# Fitting a nanobody to a copper-binding protein

How does a binder grip a surface where small hydrophobic side chains lie among charged groups and exposed backbone? Covering nonpolar atoms is generally rewarding, but each polar group taken out of water needs a new partner. A nanobody faces this problem on our target, a copper-binding protein from Phenylobacterium. All structures here are computer models, and all binding effects are predicted from them rather than measured.

Target sequence: MSSIFGVGVVQAIDVPGGRVTIAYEPIEGINWPAGTMPFQVAKSALLEGVVPGEKVRFRLESQQIADLKPFTPGQNAQGQTPSDRSAAANGAGRRQ

Starting nanobody: EVQLVESGGGLVQPGGSLRLSCAASGFTFSYYIMSWVRQAPGKGLEWIGRIGFLGKTKYNPSLESLVTISRDNSKNTLYLQMNSLRAEDTATYYCARIDQTYVPGPGGYNYDVWGQGTTVTVSS

This is the structural model for those sequences.
């Protein structure tokens, strides 16, 4: 079993279907180019923490999203933040 | 027809508390993430917070200590509890349904159903 991580922007959420549509950046671990597709989630609770337009990091297991959470670009270790941007960013800046 | 109707607004003294309600009808409330938004007279819209369909909340950090959003899916009702109210909290308060199928534009809100609003006045 391999864990594959992706990053992208949520486009739509389908609660009764248990799916999230993500416009994702290339996923290098599996040579997958950028694209947009619906992904099944392993449990519906993963969907309530995100909204369309939000940038997310997700983990795939067996072709399902097993983890899905907001992504803050440029923060590696810890929040050094660009949330810095907390001030400037404004629309897209999800600081969390 | 899809509808959101706020209630519970009125006049309240500074330091007081108030609970607003939002009755939803015409759609499956338990599938939707909902928000509260307010607009003070002469000002733009201000996001208060949102609540997921299983109860997970996220708030505007500047209001987080003053407000609590909750929902009762069995009654199709969204609530906003406000405490320690001050004159600057005078506004029309709206509940809104997040459009879960479209990405919002820069700086915009993406809500496909709005209530008519309920007015809260905080005055001596």
């Amino acid at each position: 079993m391999s864990s594959i991580f992706g990053v992208g922007v949520v486009q739509a959420i389908d609660v009764p279907g248990g799916r999230v549509t993500i416009a994702y950046e290339p996923i290098e671990g599996i040579n997958w180019p950028a694209g947009t597709m619906p992904f099944q989630v392993a449990k519906s609770a993963l969907l309530e923490g995100v909204v369309p337009g939000e940038k997310v990091r997700f983990r795939l297991e067996s072709q399902q999203i097993a983890d899905l959470k907001p992504f803050t670009p440029g923060q590696n270790a810890q929040g050094q933040t660009p949330s810095d941007r907390s001030a400037a960013a404004n629309g897209a800046g999800r600081r969390q | 027809e899809v509808q959101l109707v706020e209630s519970g607004g009125g006049l309240v003294q500074p330091g007081g508390s108030l609970r607003l309600s939002c009755a939803a009808s015409g759609f499956t409330f338990s599938y939707y993430i909902m928000s509260w938004v307010r607009q003070a007279p002469g000002k733009g819209l201000e996001w208060i917070g949102r609540i997921g369909f299983l109860g997970k909340t996220k708030y505007n950090p500047s209001l987080e200590s003053l407000v609590t959003i909750s929902r009762d899916n069995s009654k199709n009702t969204l609530y906003l509890q406000m405490n320690s109210l001050r004159a600057e909290d005078t506004a029309t308060y709206y509940c809104a349904r997040i459009d879960q199928t479209y990405v919002p534009g820069p700086g915009g809100y993406n809500y496909d159903v709005w209530g008519q609003g309920t007015t809260v006045t905080v005055s001596s």

Numbering runs sequentially along each chain and follows no antibody convention. Each mutant is made from, and compared with, the parent, meaning the best design so far.

## The CDR loops around target Val15, Glu48 and Pro52

The first mutant combines Tyr31Glu, Gly55Ala and Pro104Arg, and predicted binding is much weaker. In the parent, Tyr31 of CDR1 rests on target Val15 and Pro16, the Gly55 backbone in CDR2 hydrogen-bonds to target Glu48, and Pro104 of CDR3 lies against target Pro52 and Gly53. The mutant cannot be placed reliably, so its contacts are unknown. Charges plausibly suit these nonpolar contacts poorly, but no edit can be blamed individually.

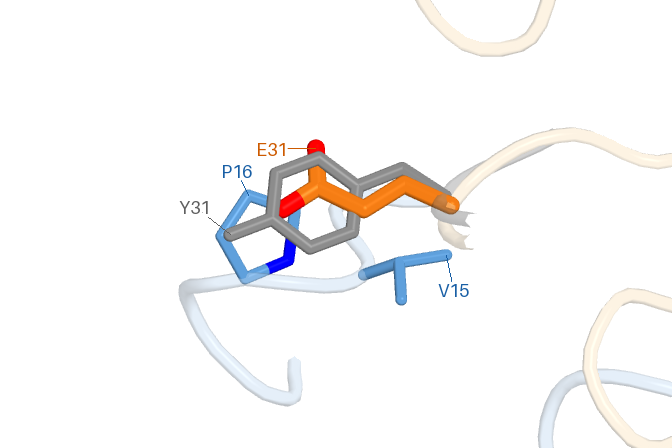
Tyr31Glu overlaid on the parent's pose near target Val15 and Pro16, with the old side chain gray, the new one orange and target residues blue. Only one of the repeated predictions is pictured each time, with dashes for its possible hydrogen bonds; the text counts only contacts that most of the models share.

Gly52Lys with Val103Glu is computed to be strongly unfavorable. Binder Gly52 in CDR2 only grazes target Glu48, while Val103 in CDR3 sits against target Gln11 and Gly53. No dependable bound arrangement emerges. Lysine might seem a natural partner for glutamate, but it needs room that a glycine site may lack, and the new charge at 103 may be costly to bury.

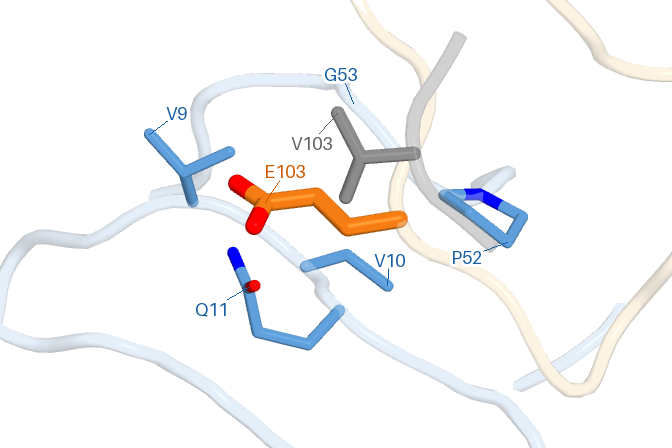
Val103Glu overlaid on the parent's pose, beside target Gln11, Pro52 and Gly53.

The CDR3 pair Asp99Glu and Gln100Arg is predicted to weaken binding. Binder Asp99 has only marginal contact with target Pro52, whereas Gln100 forms a backbone-to-backbone hydrogen bond with target Ile13. Longer side chains could disturb that pairing, although the mutant's placement is too uncertain to tell.

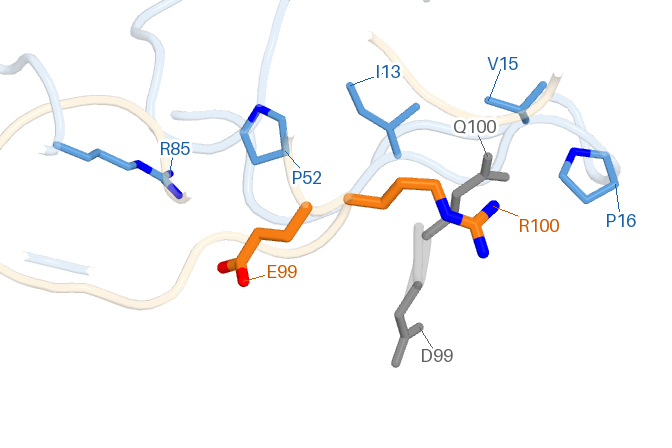
Gln100Arg and Asp99Glu with target Ile13, Val15, Pro16, Pro52 and Arg85.

Predicted binding falls sharply with Arg50Thr and Phe53Thr in CDR2. The parent's Arg50 leans on target Val51 and forms a salt bridge with target Glu54, and its Phe53 covers target Val15, Leu47 and Glu48. Threonine offers neither the charge nor the broad ring, which may be why the mutant finds no well-defined position. The starting design remains the parent.

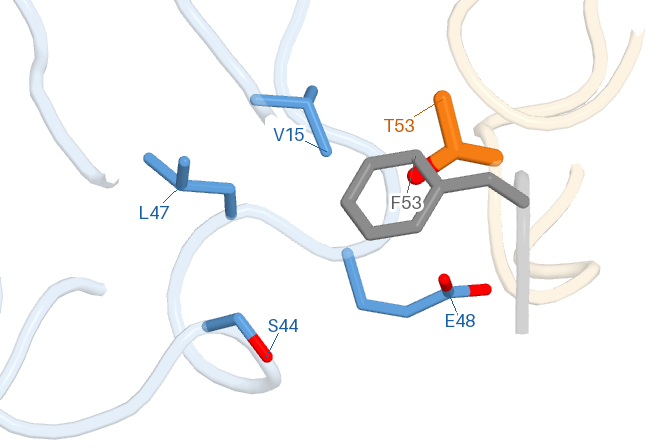
Phe53Thr among target Val15, Ser44, Leu47 and Glu48.

## The patch from target Ile13 to Pro16

Tyr31Phe with Gln100Asn is predicted to strengthen binding. Binder Phe31 keeps the contacts with target Val15 and Pro16, so these do not need the hydroxyl. Binder Asn100, one methylene shorter than glutamine, retains the backbone bond to target Ile13 and now also packs against that residue.

The nanobody shifts, bringing its Ile33 against target Glu48, its Ile98 against target Val51 and its Val103 against target Pro52. A closer overall fit may explain the gain, though the two edits cannot be separated. Both are carried forward.

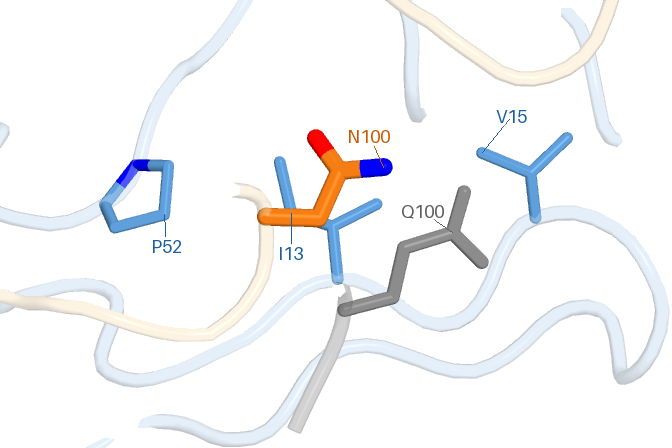
Gln100Asn beside target Ile13, Val15 and Pro52.

## Along CDR3 and across to CDR2

Pro106Leu alone is computed to be highly unfavorable. This CDR3 proline has no lasting contact with the target, and the mutant has no trustworthy bound model. The contacts therefore do not explain the result, though an effect on loop shape in this parent is possible.

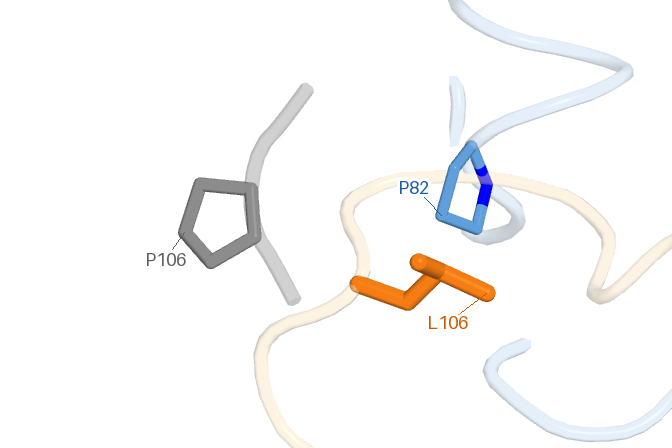
Pro106Leu overlaid on the parent's pose, near target Pro82.

With Ile98Arg, Pro104Thr and Tyr111Phe, predicted binding is weaker. Binder Ile98 packs against target Val51, while binder Pro104 and Tyr111 merely brush target Pro52 and Ser83, respectively. Putting a charge beside the valine is a reasonable suspect, but the edits come together and the resulting geometry is unresolved.

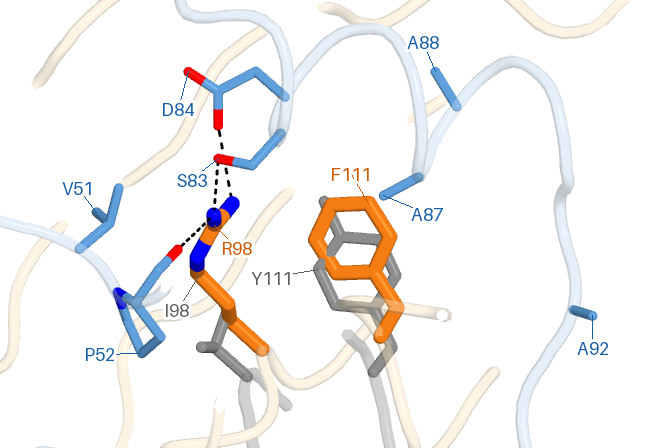
Ile98Arg and Tyr111Phe with target residues including Val51, Pro52 and Ser83.

Leu54Phe, Asn100Ser and Gly108Glu together are predicted to weaken binding greatly. In the parent, Leu54 fits against target Ala45 and Glu48 and bonds to the latter through its backbone. Binder Asn100 holds target Ile13, and binder Gly108 just reaches target Pro82. A bulkier ring at 54 or reduced packing at 100 could be responsible, but there is no reliable pose in which to check.

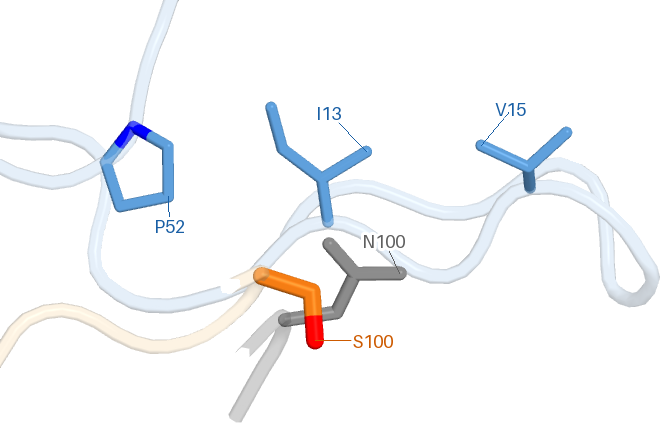
Asn100Ser beside target Ile13, Val15 and Pro52.

The single edit Val103Thr is computed to be unfavorable. Binder Val103 touches target Gln11, Pro52 and Gly53, whereas threonine keeps no steady contact. The two side chains have nearly the same shape, so the loss suggests that this spot prefers a methyl to a hydroxyl. The pose also shifts, letting binder Tyr102 pack on target Gln11 and Pro52 and pair backbones with Gln11. These new contacts do not make up the difference, and the parent stays.

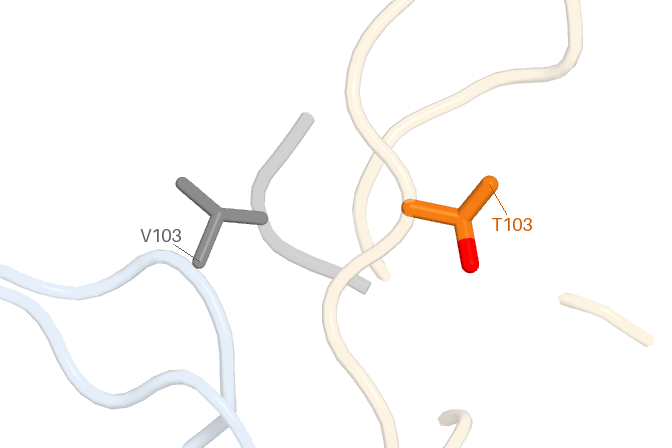
Val103Thr, with the parent overlaid on the mutant's pose and no target residue near enough to draw.

## Target Glu48 and the neighboring backbone

Predicted binding is far weaker for Gly52Ala, Lys56Tyr and Tyr102Gly. Binder Lys56 lies along target Glu48 and hydrogen-bonds to it through the main chain. Binder Gly52 hardly meets that glutamate, and binder Tyr102 only skims target Gln11 and Pro52. The mutant's position is uncertain. Losing a positive charge near the glutamate, crowding CDR2 or loosening CDR3 could each contribute.

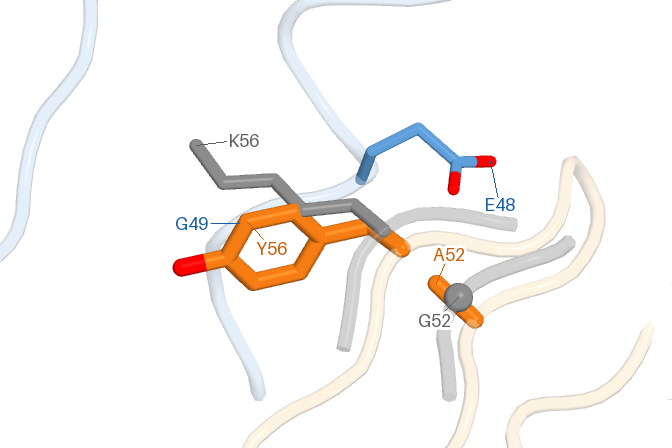
Lys56Tyr and Gly52Ala next to target Glu48 and Gly49.

Ile33His, in CDR1, is computed to be favorable. The parent's isoleucine packs against target Glu48. Histidine keeps that contact, adds packing on target Val51 and hydrogen-bonds to the backbone of target Leu47 and Val50. The pose adjusts, and a backbone bond from binder Phe53 to target Glu48 is lost.

Because this edit is made alone, it earns the credit. The likely reason is that an imidazole ring can pack while also satisfying polar backbone groups, which a hydrocarbon side chain cannot do. His33 joins the parent.

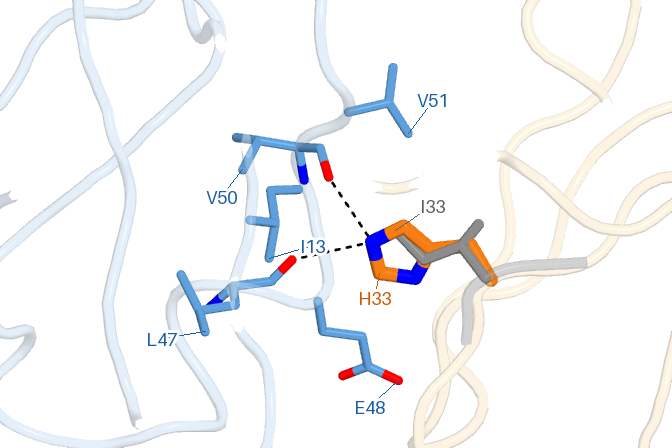
Ile33His among target Ile13, Leu47, Glu48, Val50 and Val51.

## The CDR3 tip and the target's polar C-terminal stretch

Asp99Ser, Pro106Leu and Gly108Tyr together give stronger predicted binding. Binder Ser99, like the aspartate, scarcely touches target Pro52, and position 106 still has no steady partner. Binder Gly108 has none either, but Tyr108 nestles among target Gly74, Gln75, Asn76, Gln80, Thr81, Pro82 and Arg85.

As the pose shifts, binder His33 trades target Val51 for Ile13, and binder Tyr102 gains packing and a backbone bond with target Gln11. Binder Val103 leaves target Gln11 and Pro52.

Tyr108 is the most plausible contributor, since a broad ring with a polar tip suits such surroundings, but it is not tested alone. Notice that Pro106Leu, so unfavorable by itself earlier, is tolerated in this company. All three edits enter the parent.

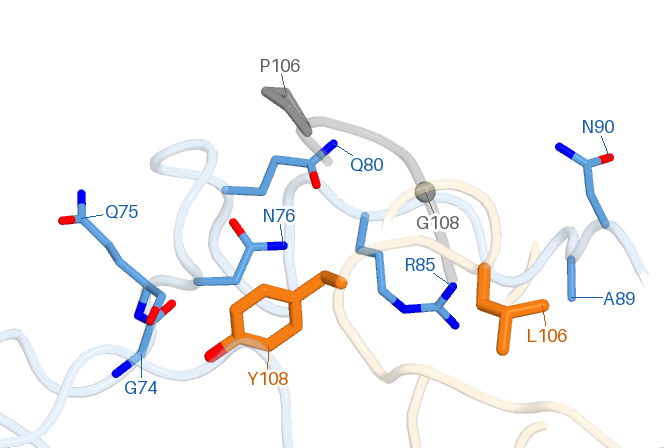
Gly108Tyr and Pro106Leu, with the parent overlaid on the new pose, near target Gly74, Gln75, Asn76, Gln80 and Arg85.

Next door, Gly107Tyr is predicted to weaken binding substantially. The binder's glycine makes only glancing contact with target Asn76. The tyrosine reaches target Arg94, but the pose moves and binder Tyr108 loses target Gln80. These modest changes do not fully explain so large a loss. Glycine may permit a backbone turn that positions its neighbor.

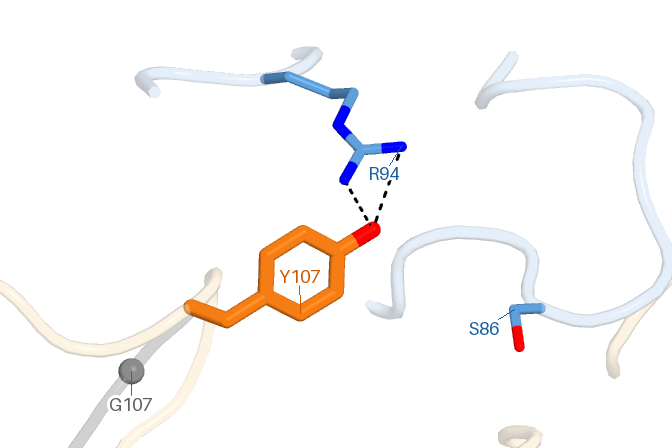
Gly107Tyr, with the parent overlaid on the new pose, near target Ser86 and Arg94.

## From target Glu48 across to the CDR3 contacts

Leu54Pro with Ser99Arg is computed to be very unfavorable. Binder Pro54 still touches target Glu48, but it loses leucine's backbone hydrogen bond to that residue and its packing on target Ala45. Binder Arg99, like serine, barely reaches target Pro52, and in the shifted pose binder His33 swaps target Ile13 for Val51. Proline has no backbone NH to donate, which plausibly explains the missing bond, although the arginine may share the blame for the outcome.

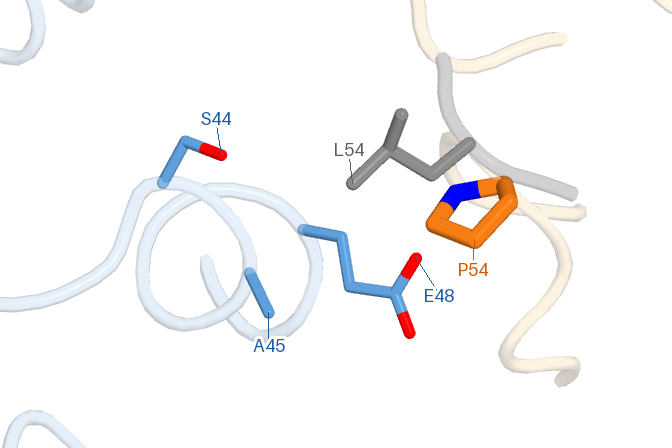
Leu54Pro beside target Ser44, Ala45 and Glu48.

Predicted binding drops steeply with His33Thr, Tyr102Ile and Tyr108Gly. The pose changes, and neither Thr33 nor Gly108 holds on to the target, so the histidine's hydrogen bonds and the packing of both rings disappear. Binder Ile102 preserves the backbone bond to target Gln11 and the packing on target Gln11, Pro52 and Gly53, losing only tyrosine's hydrogen bond to target Gln78. This pattern points toward positions 33 and 108 without isolating either.

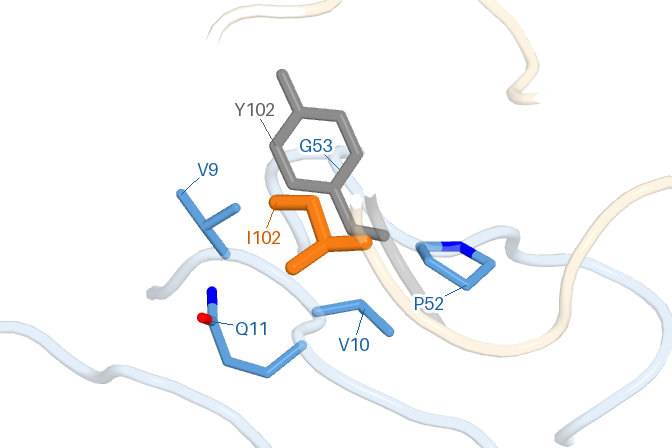
Tyr102Ile, with the parent overlaid on the new pose, beside target Gln11, Pro52 and Gly53.

His33Pro, Tyr108Gly and Asn110Ser are predicted to weaken binding severely. Binder Pro33 retains none of histidine's contacts, Gly108 replaces tyrosine's broad packing with a faint touch on target Pro52, and Ser110 loses asparagine's slight contact with that proline. The nanobody shifts and its Tyr109 meets target Val51, evidently too little to compensate. The missing rings are again the likeliest cause, and the parent is retained.

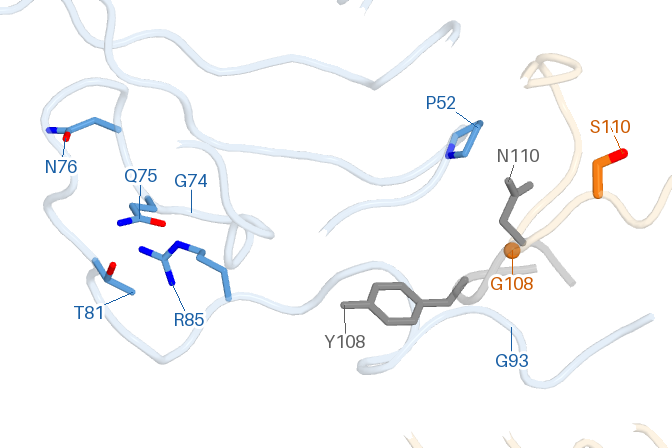
Tyr108Gly and Asn110Ser with target Pro52, Gly74, Gln75, Asn76, Thr81 and Arg85.

## The whole interface

The best design carries Tyr31Phe, Ile33His, Asp99Ser, Gln100Asn, Pro106Leu and Gly108Tyr, and its predicted binding is much stronger than that of the starting nanobody. Its interface is modelled with confidence and includes binder Tyr109 against target Pro82 and Arg85, and framework Trp114 against target Arg95.

Final nanobody: EVQLVESGGGLVQPGGSLRLSCAASGFTFSFYHMSWVRQAPGKGLEWIGRIGFLGKTKYNPSLESLVTISRDNSKNTLYLQMNSLRAEDTATYYCARISNTYVPGLGYYNYDVWGQGTTVTVSS

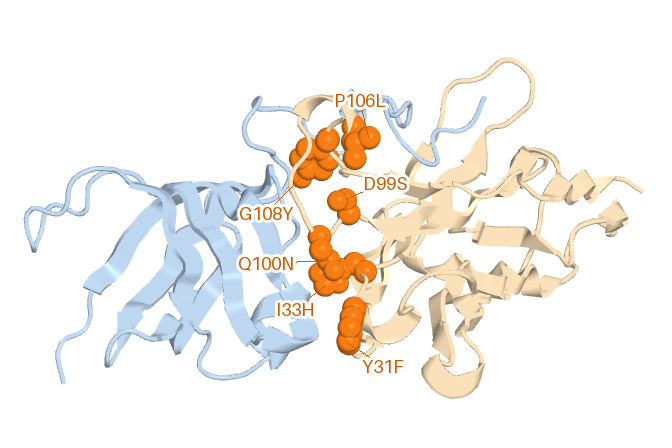
The final complex, with the target pale blue, the binder pale orange and side chains that differ from the start as orange spheres.

For this target, the predictions favor nonpolar cover over the hydrophobic patches. Aromatic rings at binder positions 31 and 53 lie over target Val15, Pro16 and Leu47, while aliphatic side chains at 54 and 98 meet target Ala45 and Val51. Binder Arg50 also packs on that valine, although its starting salt bridge is not among the final contacts.

They also favor well-placed hydrogen-bond partners. Binder His33, the only gain traced to a single edit, engages the backbone of target Leu47 and Val50. The binder's main chain at 54 to 56 holds target Glu48, and its Asn100 and Tyr102 pair with the backbone of target Ile13 and Gln11. Toward the polar C-terminal stretch, the favored arrangement is a tyrosine at binder position 108 with glycine kept at 107.

The predictions argue against new charges at nonpolar contacts, proline where the backbone donates a hydrogen bond, and small residues in place of the rings at 33, 53 and 108. These warnings come from combined edits, so they are best treated as inferences about the chemistry this surface prefers.